# Fitting a small helical binder to a DUF3892 protein

A tryptophan stands out on one strand of our target, a bacterial DUF3892 domain-containing protein. Like any tryptophan, it has a broad ring system that other side chains can lie against and a ring NH that can donate a hydrogen bond. The would-be partner is a helical minibinder of 66 residues.

Target sequence: MSEHQVLCINKSNRQSAHERITHIGGKNPDGASWKLTQQDAISGIESGKWKFYVNAGGHSVWVIVAVSASGNKYLKTQNDGEQPNNLLSLPECA

Starting binder: MKLSKLQQRVLAMMRELEQEMKANRDAAKRFEATQYYNFARDYLRNGGSRRLPRFFLRELRRRGYL

Backbone model:
């Protein structure tokens, strides 16, 4: 299992928090960028292949899989409430 | 400098991984290939210690390098 910092996201125009984030992204140690769809990131977390974190307010916080009231899986950080606010505050991936 | 047989196999897999991380159309497969490539690079940089973790040996075997 490998650990990766999320540095950026891509968003849709949707209002629902679980539908708004479409991708997460970051940089590998060699400086090359990576980007994954939310679905692929969730799959990697749930299979135990990957772990993701965000640096928020000077602290590293794990990204986790959450389930919305309608049963849809989405990403948020452990210290978020229902909405993935730490992820939504990241810049757009290029 | 002379590479061990194991180091030669790791280097060979790195060449395959480099192509996948650059060219595979599936972003998740590019991401996964990058993680194996970076591990292999670090292993070789550190002199290729004799202990490779089981997950990495499994990938070498899966791709036919062992």
């Amino acid at each position: 299992m490998s650990e990766h910092q999320v540095l950026c996201i891509n968003k849709s125009n949707r209002q629902s928090a679980h539908e708004r984030i479409t991708h997460i992204g970051g940089k590998n140690p060699d400086g090359a960028s990576w980007k994954l769809t939310q679905q692929d990131a969730i799959s990697g977390i749930e299979s135990g292949k990957w772990k993701f974190y965000v640096n928020a307010g000077g602290h590293s916080v794990w990204v986790i899989v959450a389930v919305s009231a309608s049963g849809n899986k989405y990403l948020k950080t452990q210290n978020d409430g229902e909405q993935p606010n730490n992820l939504l505050s990241l810049p757009e991936c290029a | 400098m002379k590479l061990s047989k194991l180091q030669q196999r790791v280097l060979a897999m790195m060449r395959e991984l480099e192509q996948e991380m650059k060219a595979n159309r599936d972003a998740a497969k590019r991401f996964e290939a990058t993680q194996y490539y970076n591990f292999a690079r670090d292993y070789l940089r550190n002199g290729g210690s004799r202990r490779l973790p089981r997950f990495f040996l499994r990938e070498l075997r899966r791709r036919g390098y062992l």

Every structure and outcome here comes from computational prediction, and none has been confirmed by experiment. Each mutant is built from the current lead, meaning the best design so far, and compared with it. Edited positions always belong to the binder.

## The binder's second helix

The sequence containing Q to N at position 35 and N to A at position 38 is predicted to bind the target more loosely than the starting design. Both edits shorten side chains on the second helix. Neither this mutant nor the start can be placed reliably on the target, so there are no contacts to explain the difference.

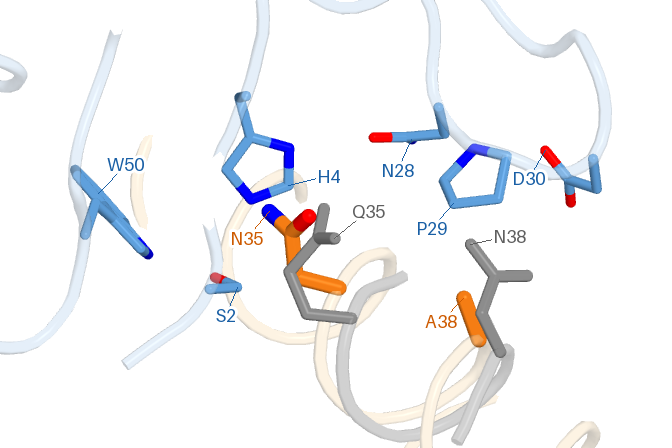
Q to N at position 35 and N to A at position 38, with old side chains in gray, new ones in orange, and target residues including H4, N28 and P29 in blue. Throughout, dashed lines are the polar contacts of just the one model drawn; the discussion ignores those that don't recur across predictions.

Honestly, the mutant with A to S at position 27 and Q to N at position 35 looks like a step backward in the prediction. It adds a hydroxyl and shortens an amide side chain, but where it sits on the target remains uncertain.

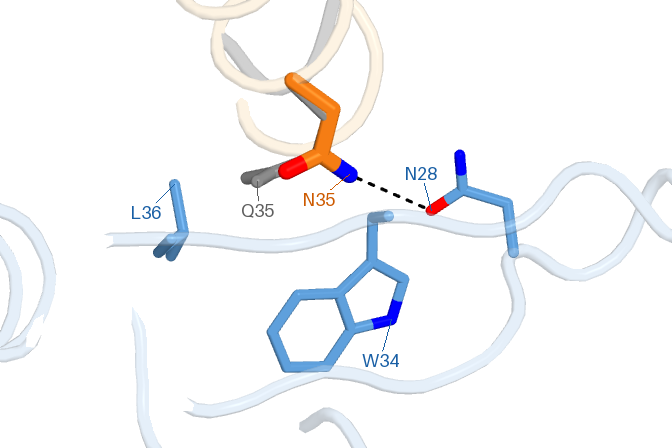
Q to N at position 35 with target N28, W34 and L36, the old binder overlaid on the new pose.

With A to W at position 28 and F to W at position 31, the binder is expected to bind less tightly. Two tryptophans about a helical turn apart offer plenty of surface to bury, yet the extra bulk brings no well-defined binding arrangement.

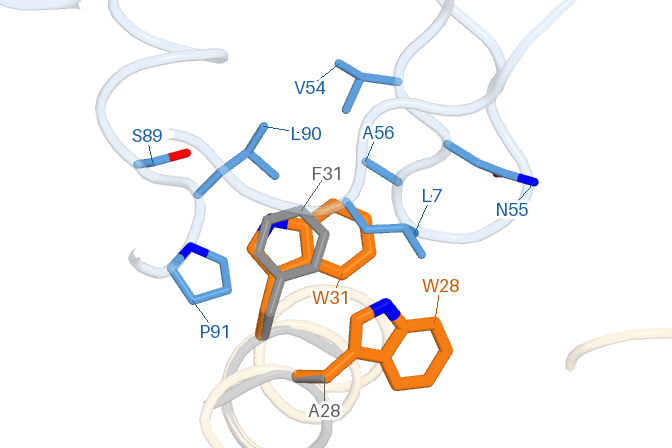
A to W at position 28 and F to W at position 31 with target L7, V54 and L90, the old binder overlaid on the new pose.

If the binder is given Q to N at position 35 alone, the prediction is that it will bind the target worse. Asparagine keeps glutamine's amide on a chain one carbon shorter. That change is unhelpful in the starting sequence, though the placement is too doubtful to say why.

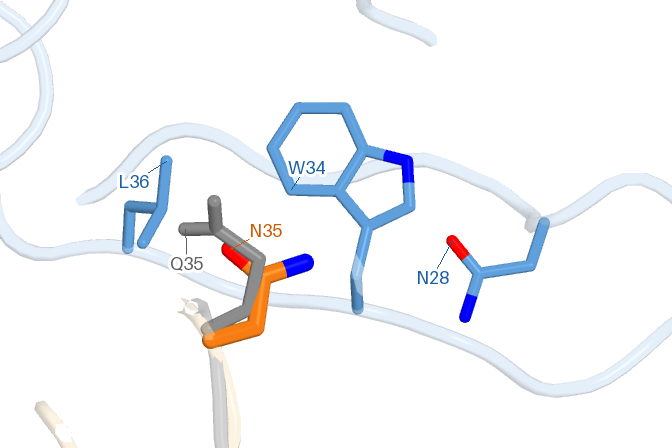
Q to N at position 35 beside target N28, W34 and L36, with the old binder superimposed on the new pose.

Once F to W at position 31 and E to Q at position 32 are made, the modelled binder holds the target more loosely. Enlarging the ring and removing the neighboring negative charge leaves the docking unresolved. The starting design is still the current lead.

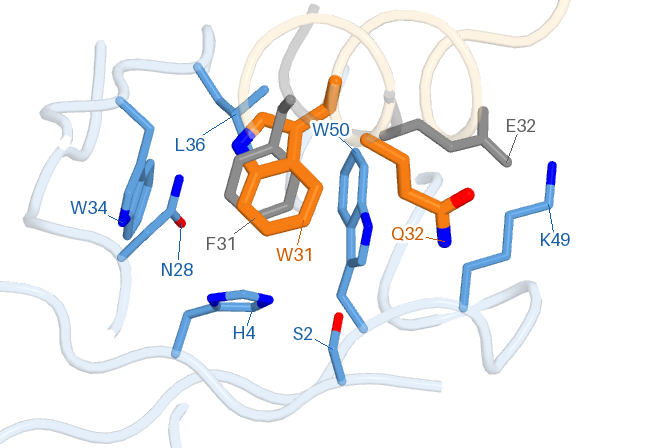
F to W at position 31 and E to Q at position 32, with target H4, W34, K49 and W50.

The sequence containing Q to N at position 35 and F to S at position 55 is predicted to bind more tightly. The complex now has a credible arrangement, in which binder N35 hydrogen bonds to target H4. Binder S55, on the third helix, makes no consistent contact.

Since the edit at 35 was unfavorable alone, the edit at 55 makes the difference in this pairing. The contacts do not show how, although removing a large hydrophobic group might change how the binder's helices settle. Both edits enter the current lead.

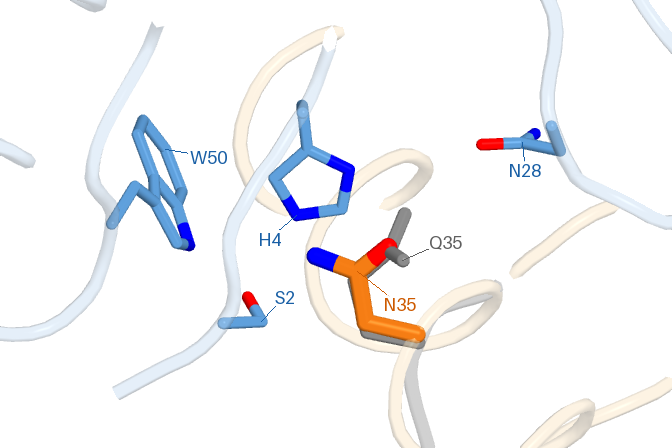
Q to N at position 35, with target S2, H4, N28 and W50.

The mutant with N to A at position 38 honestly looks like a setback for predicted binding. Binder N38 only grazes target N28, P29 and D30, but with alanine there the binder no longer has a dependable placement. In this version of the design, even that light contact may help to position the helix.

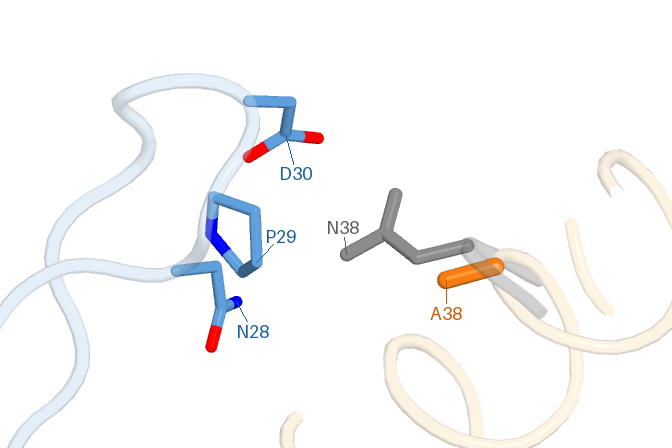
N to A at position 38, with target N28, P29 and D30.

With N to Q at position 35, R to P at position 50 and S to F at position 55, the binder is expected to bind less tightly. This amounts to the starting sequence with a proline in a loop, and its docking is uncertain again. Of the residues replaced, only binder N35 has a steady contact, its hydrogen bond to target H4. Undoing the earlier pair of edits could explain the loss without any contribution from the proline.

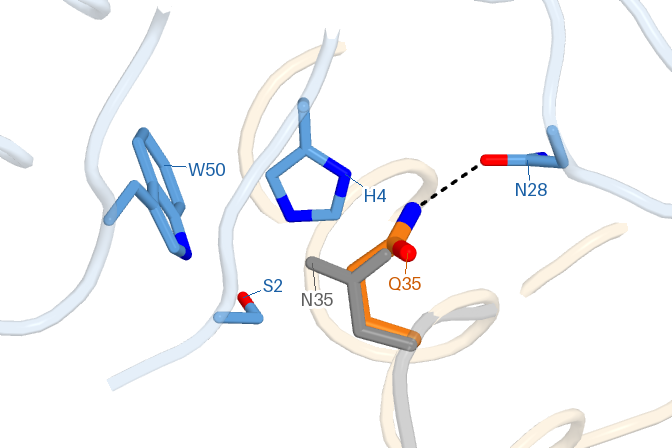
N to Q at position 35, with target S2, H4, N28 and W50.

## The target's aromatic patch

If the binder is given M to K at position 21, F to Y at position 31 and R to N at position 41, it is predicted to bind far worse. In the current lead, binder F31 nestles against target H4, W34, L36, W50 and F52, while binder M21 and R41 just brush target D30.

The mutant has no trustworthy placement. Tyrosine's hydroxyl may be costly to bury in such a largely nonpolar patch, but either of the other edits could also be responsible.

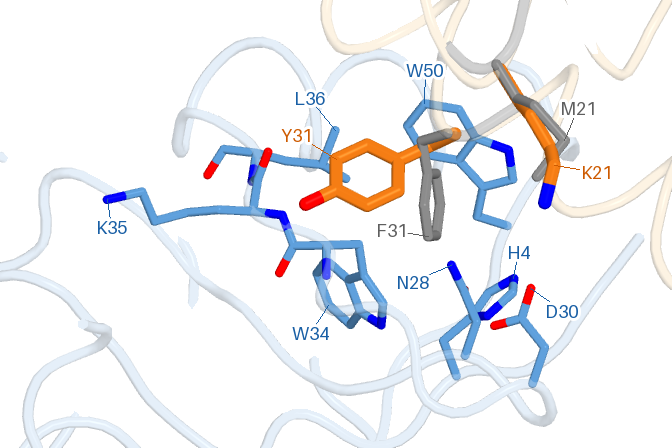
F to Y at position 31 and M to K at position 21 with target H4, D30, W34 and W50, the mutant overlaid on the earlier pose.

Once F to W at position 31 and N to Y at position 35 are introduced, computed binding is much looser. Both the phenylalanine in the aromatic patch and the asparagine bonded to target H4 give way to larger residues, and no clear arrangement emerges. Crowding on this face of the helix is a plausible cause.

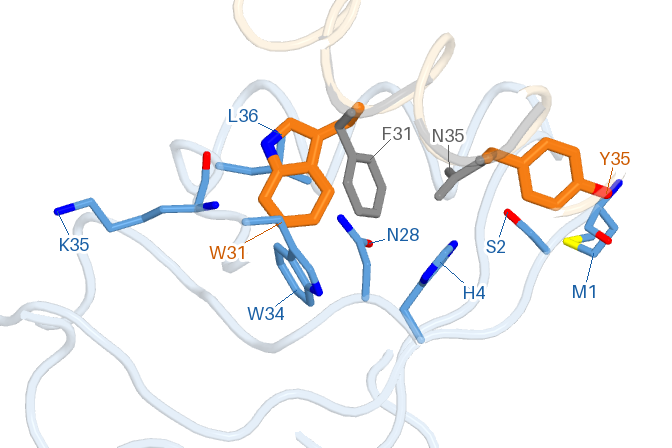
F to W at position 31 and N to Y at position 35 with target H4, N28, W34 and L36, the mutant overlaid on the earlier pose.

The sequence containing F to I at position 31 and E to S at position 32 is predicted to bind far more loosely, and it cannot be positioned with confidence. Isoleucine is hydrophobic, but its branched shape is a poor copy of a flat ring. Serine cannot form the salt bridge that binder E32 makes with target K49. Either loss could matter.

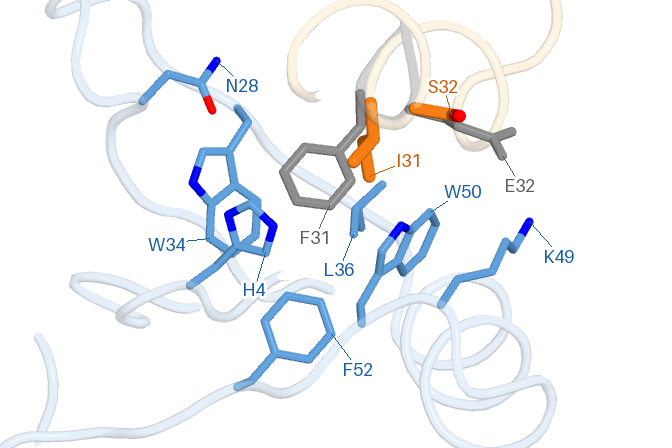
F to I at position 31 and E to S at position 32 with target W34, K49, W50 and F52, the mutant overlaid on the earlier pose.

## Along target N28, P29 and D30

Honestly, the mutant with T to S at position 34 looks like an improvement in predicted binding. Binder T34 rests against target N28, whereas S34 forms a hydrogen bond with it. Serine keeps the hydroxyl and drops a methyl group, which may let the hydroxyl turn toward its partner. The gain belongs to this single edit, and it joins the current lead.

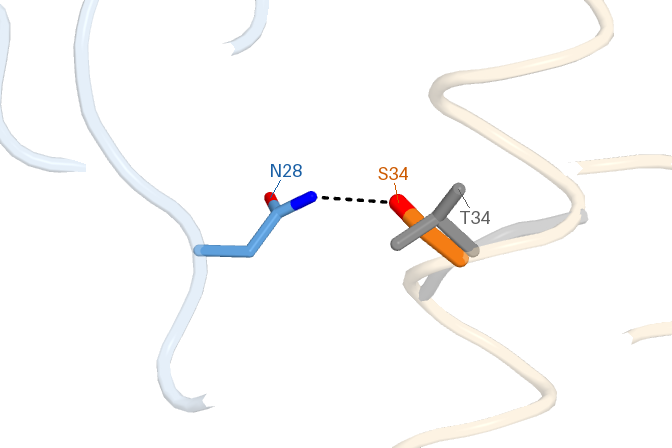
T to S at position 34, beside target N28.

With K to V at position 29, N to A at position 38 and D to L at position 42, the binder is expected to bind more tightly. Binder N38 lies against target P29 in the current lead, and A38 meets both P29 and D30. Binder L42 reaches the same pair, where D42 had no lasting contact. Position 29 has no regular partner before or after.

Contacts shift elsewhere too. Binder A28 moves from target D40 to W50, and binder E32 loses its salt bridge to target K49. Binder N35 now leans on target H4 and switches its hydrogen bond to target N28.

Leucine plausibly suits the target's proline ring, and it removes a negative charge near target D30. Alanine at 38 was unfavorable alone in an earlier lead, so its neighbors may now either complement it or outweigh its cost. All three edits are carried forward.

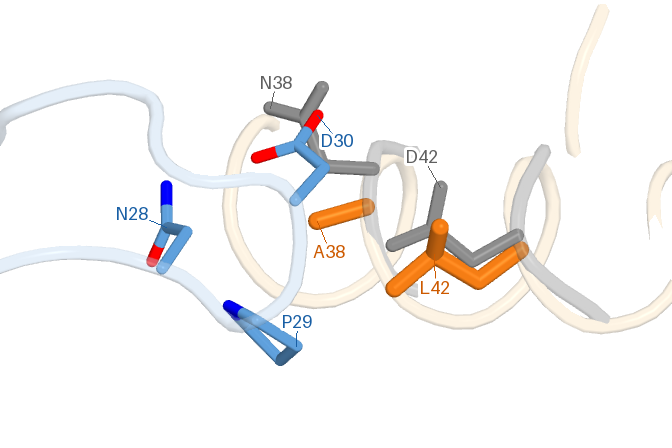
N to A at position 38 and D to L at position 42 with target N28, P29 and D30, the old binder overlaid on the new pose.

If the binder is given N to G at position 35 and S to T at position 55, it is expected to bind much worse. Glycine has no side chain to take over binder N35's contacts with target H4 and N28, and it tends to destabilize helices. Binder S55 only skims target M1 and S2. That makes glycine the likelier cause, though the mutant's uncertain placement leaves the question open.

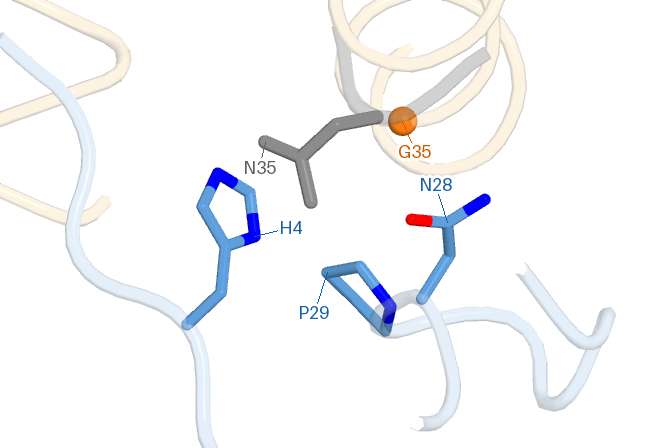
N to G at position 35, with target H4, N28 and P29.

Once the binder takes on F to A at position 31, N to T at position 35 and L to A at position 42, its predicted grip is far weaker. The edits remove the ring from the aromatic patch, the amide bonded to target N28, and the leucine covering target P29 and D30. No convincing complex remains, probably because contact is thinned all along the helix.

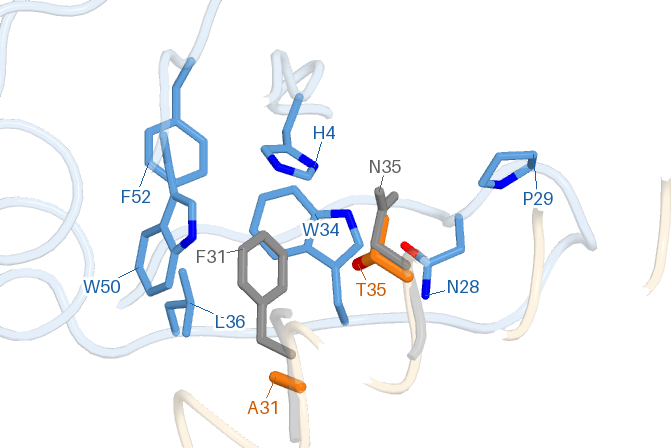
F to A at position 31 and N to T at position 35 with target H4, N28, W34 and W50, the mutant overlaid on the earlier pose.

The sequence containing Q to R at position 8 and R to Y at position 50 is computed to bind more tightly. Position 8, on the first helix, has no persistent target contact with either side chain. At position 50, in a loop, tyrosine makes only glancing contact with target P29, as arginine did. The contacts do not explain this gain, and both edits pass into the current lead.

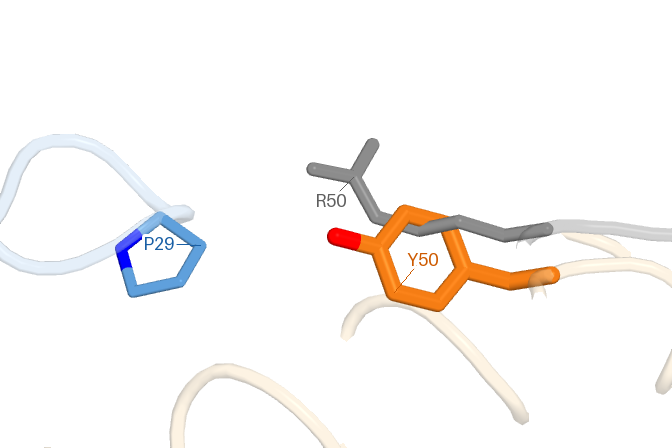
R to Y at position 50, beside target P29.

## Around target W50

Honestly, the mutant with F to M at position 31 and E to D at position 32 looks like a large step backward in the prediction. In the current lead, binder E32 lies against target W50 and hydrogen bonds to it, while binder F31 fills the aromatic patch. The mutant has no reliable placement. Flexible methionine may be a poor substitute for a rigid ring, and aspartate holds its charge closer to the backbone, but their effects cannot be separated.

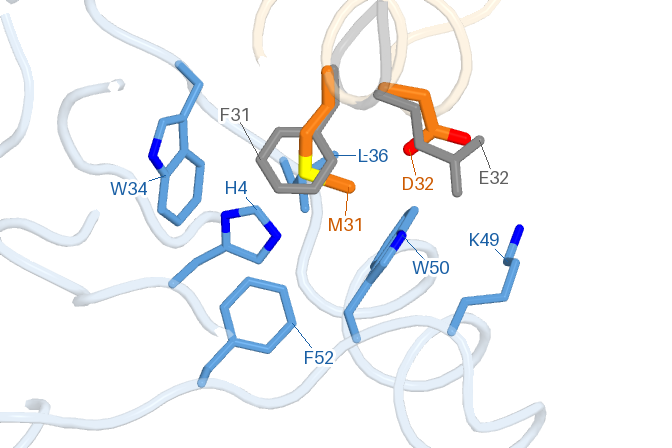
F to M at position 31 and E to D at position 32 with target W34, K49, W50 and F52, the mutant overlaid on the earlier pose.

With E to N at position 32, N to S at position 46 and R to E at position 58, the binder is expected to bind more tightly. Binder N32 keeps a hydrogen bond to target W50 without glutamate's packing, so neither a long side chain nor a negative charge seems essential there. Position 46 still has no steady partner, and position 58 still just brushes target M1. The contacts offer no clear reason for the gain, and all three edits are kept.

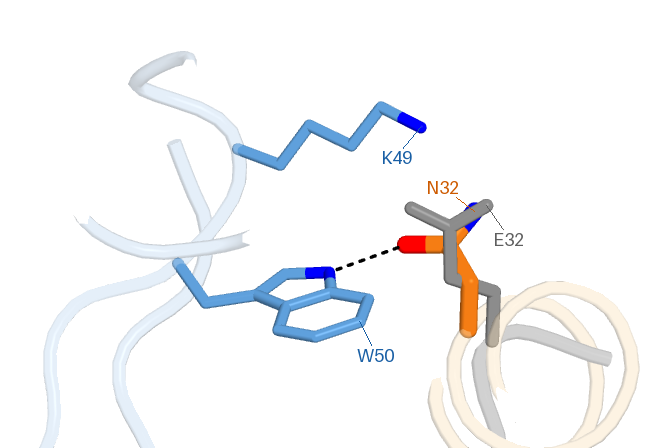
E to N at position 32, with target K49 and W50.

## The interface as a whole

That last mutant is the best design overall. It is predicted to bind far better than the start, with a confidently modelled interface.

Final binder: MKLSKLQRRVLAMMRELEQEMKANRDAAVRFNASNYYAFARLYLRSGGSYRLPRSFLEELRRRGYL

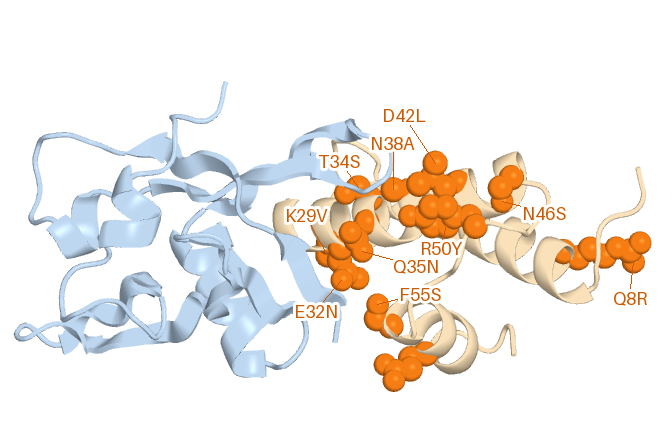
The final complex, with the target in pale blue, the binder in pale orange, and side chains that differ from the start as orange spheres.

The predictions favor a binder that lays one helix across the target's aromatic patch and the neighboring loop. At its center is phenylalanine at position 31, against target H4, W34, L36, W50 and F52. Beside it, a small alanine at 28 and a hydrogen-bonding asparagine at 32 both meet target W50.

Target N28 appears to want short polar partners, namely serine at binder position 34 and asparagine at 35. Target P29 is covered by nonpolar side chains, binder A38, F39 and L42, while binder R41 supplies a positive charge to pair with target D30. On the third helix, the favored residue at 55 is a small serine, which ends up against target S2.

The predictions argue against replacing binder F31: every mutant with tryptophan, tyrosine, isoleucine, methionine or alanine there fares worse, although each carries other edits too. The same caution applies to replacing binder N35 once it has a partner. They also favor judging edits in context, since asparagine at 35 and alanine at 38 each lower predicted binding when introduced alone, yet both belong to the best design.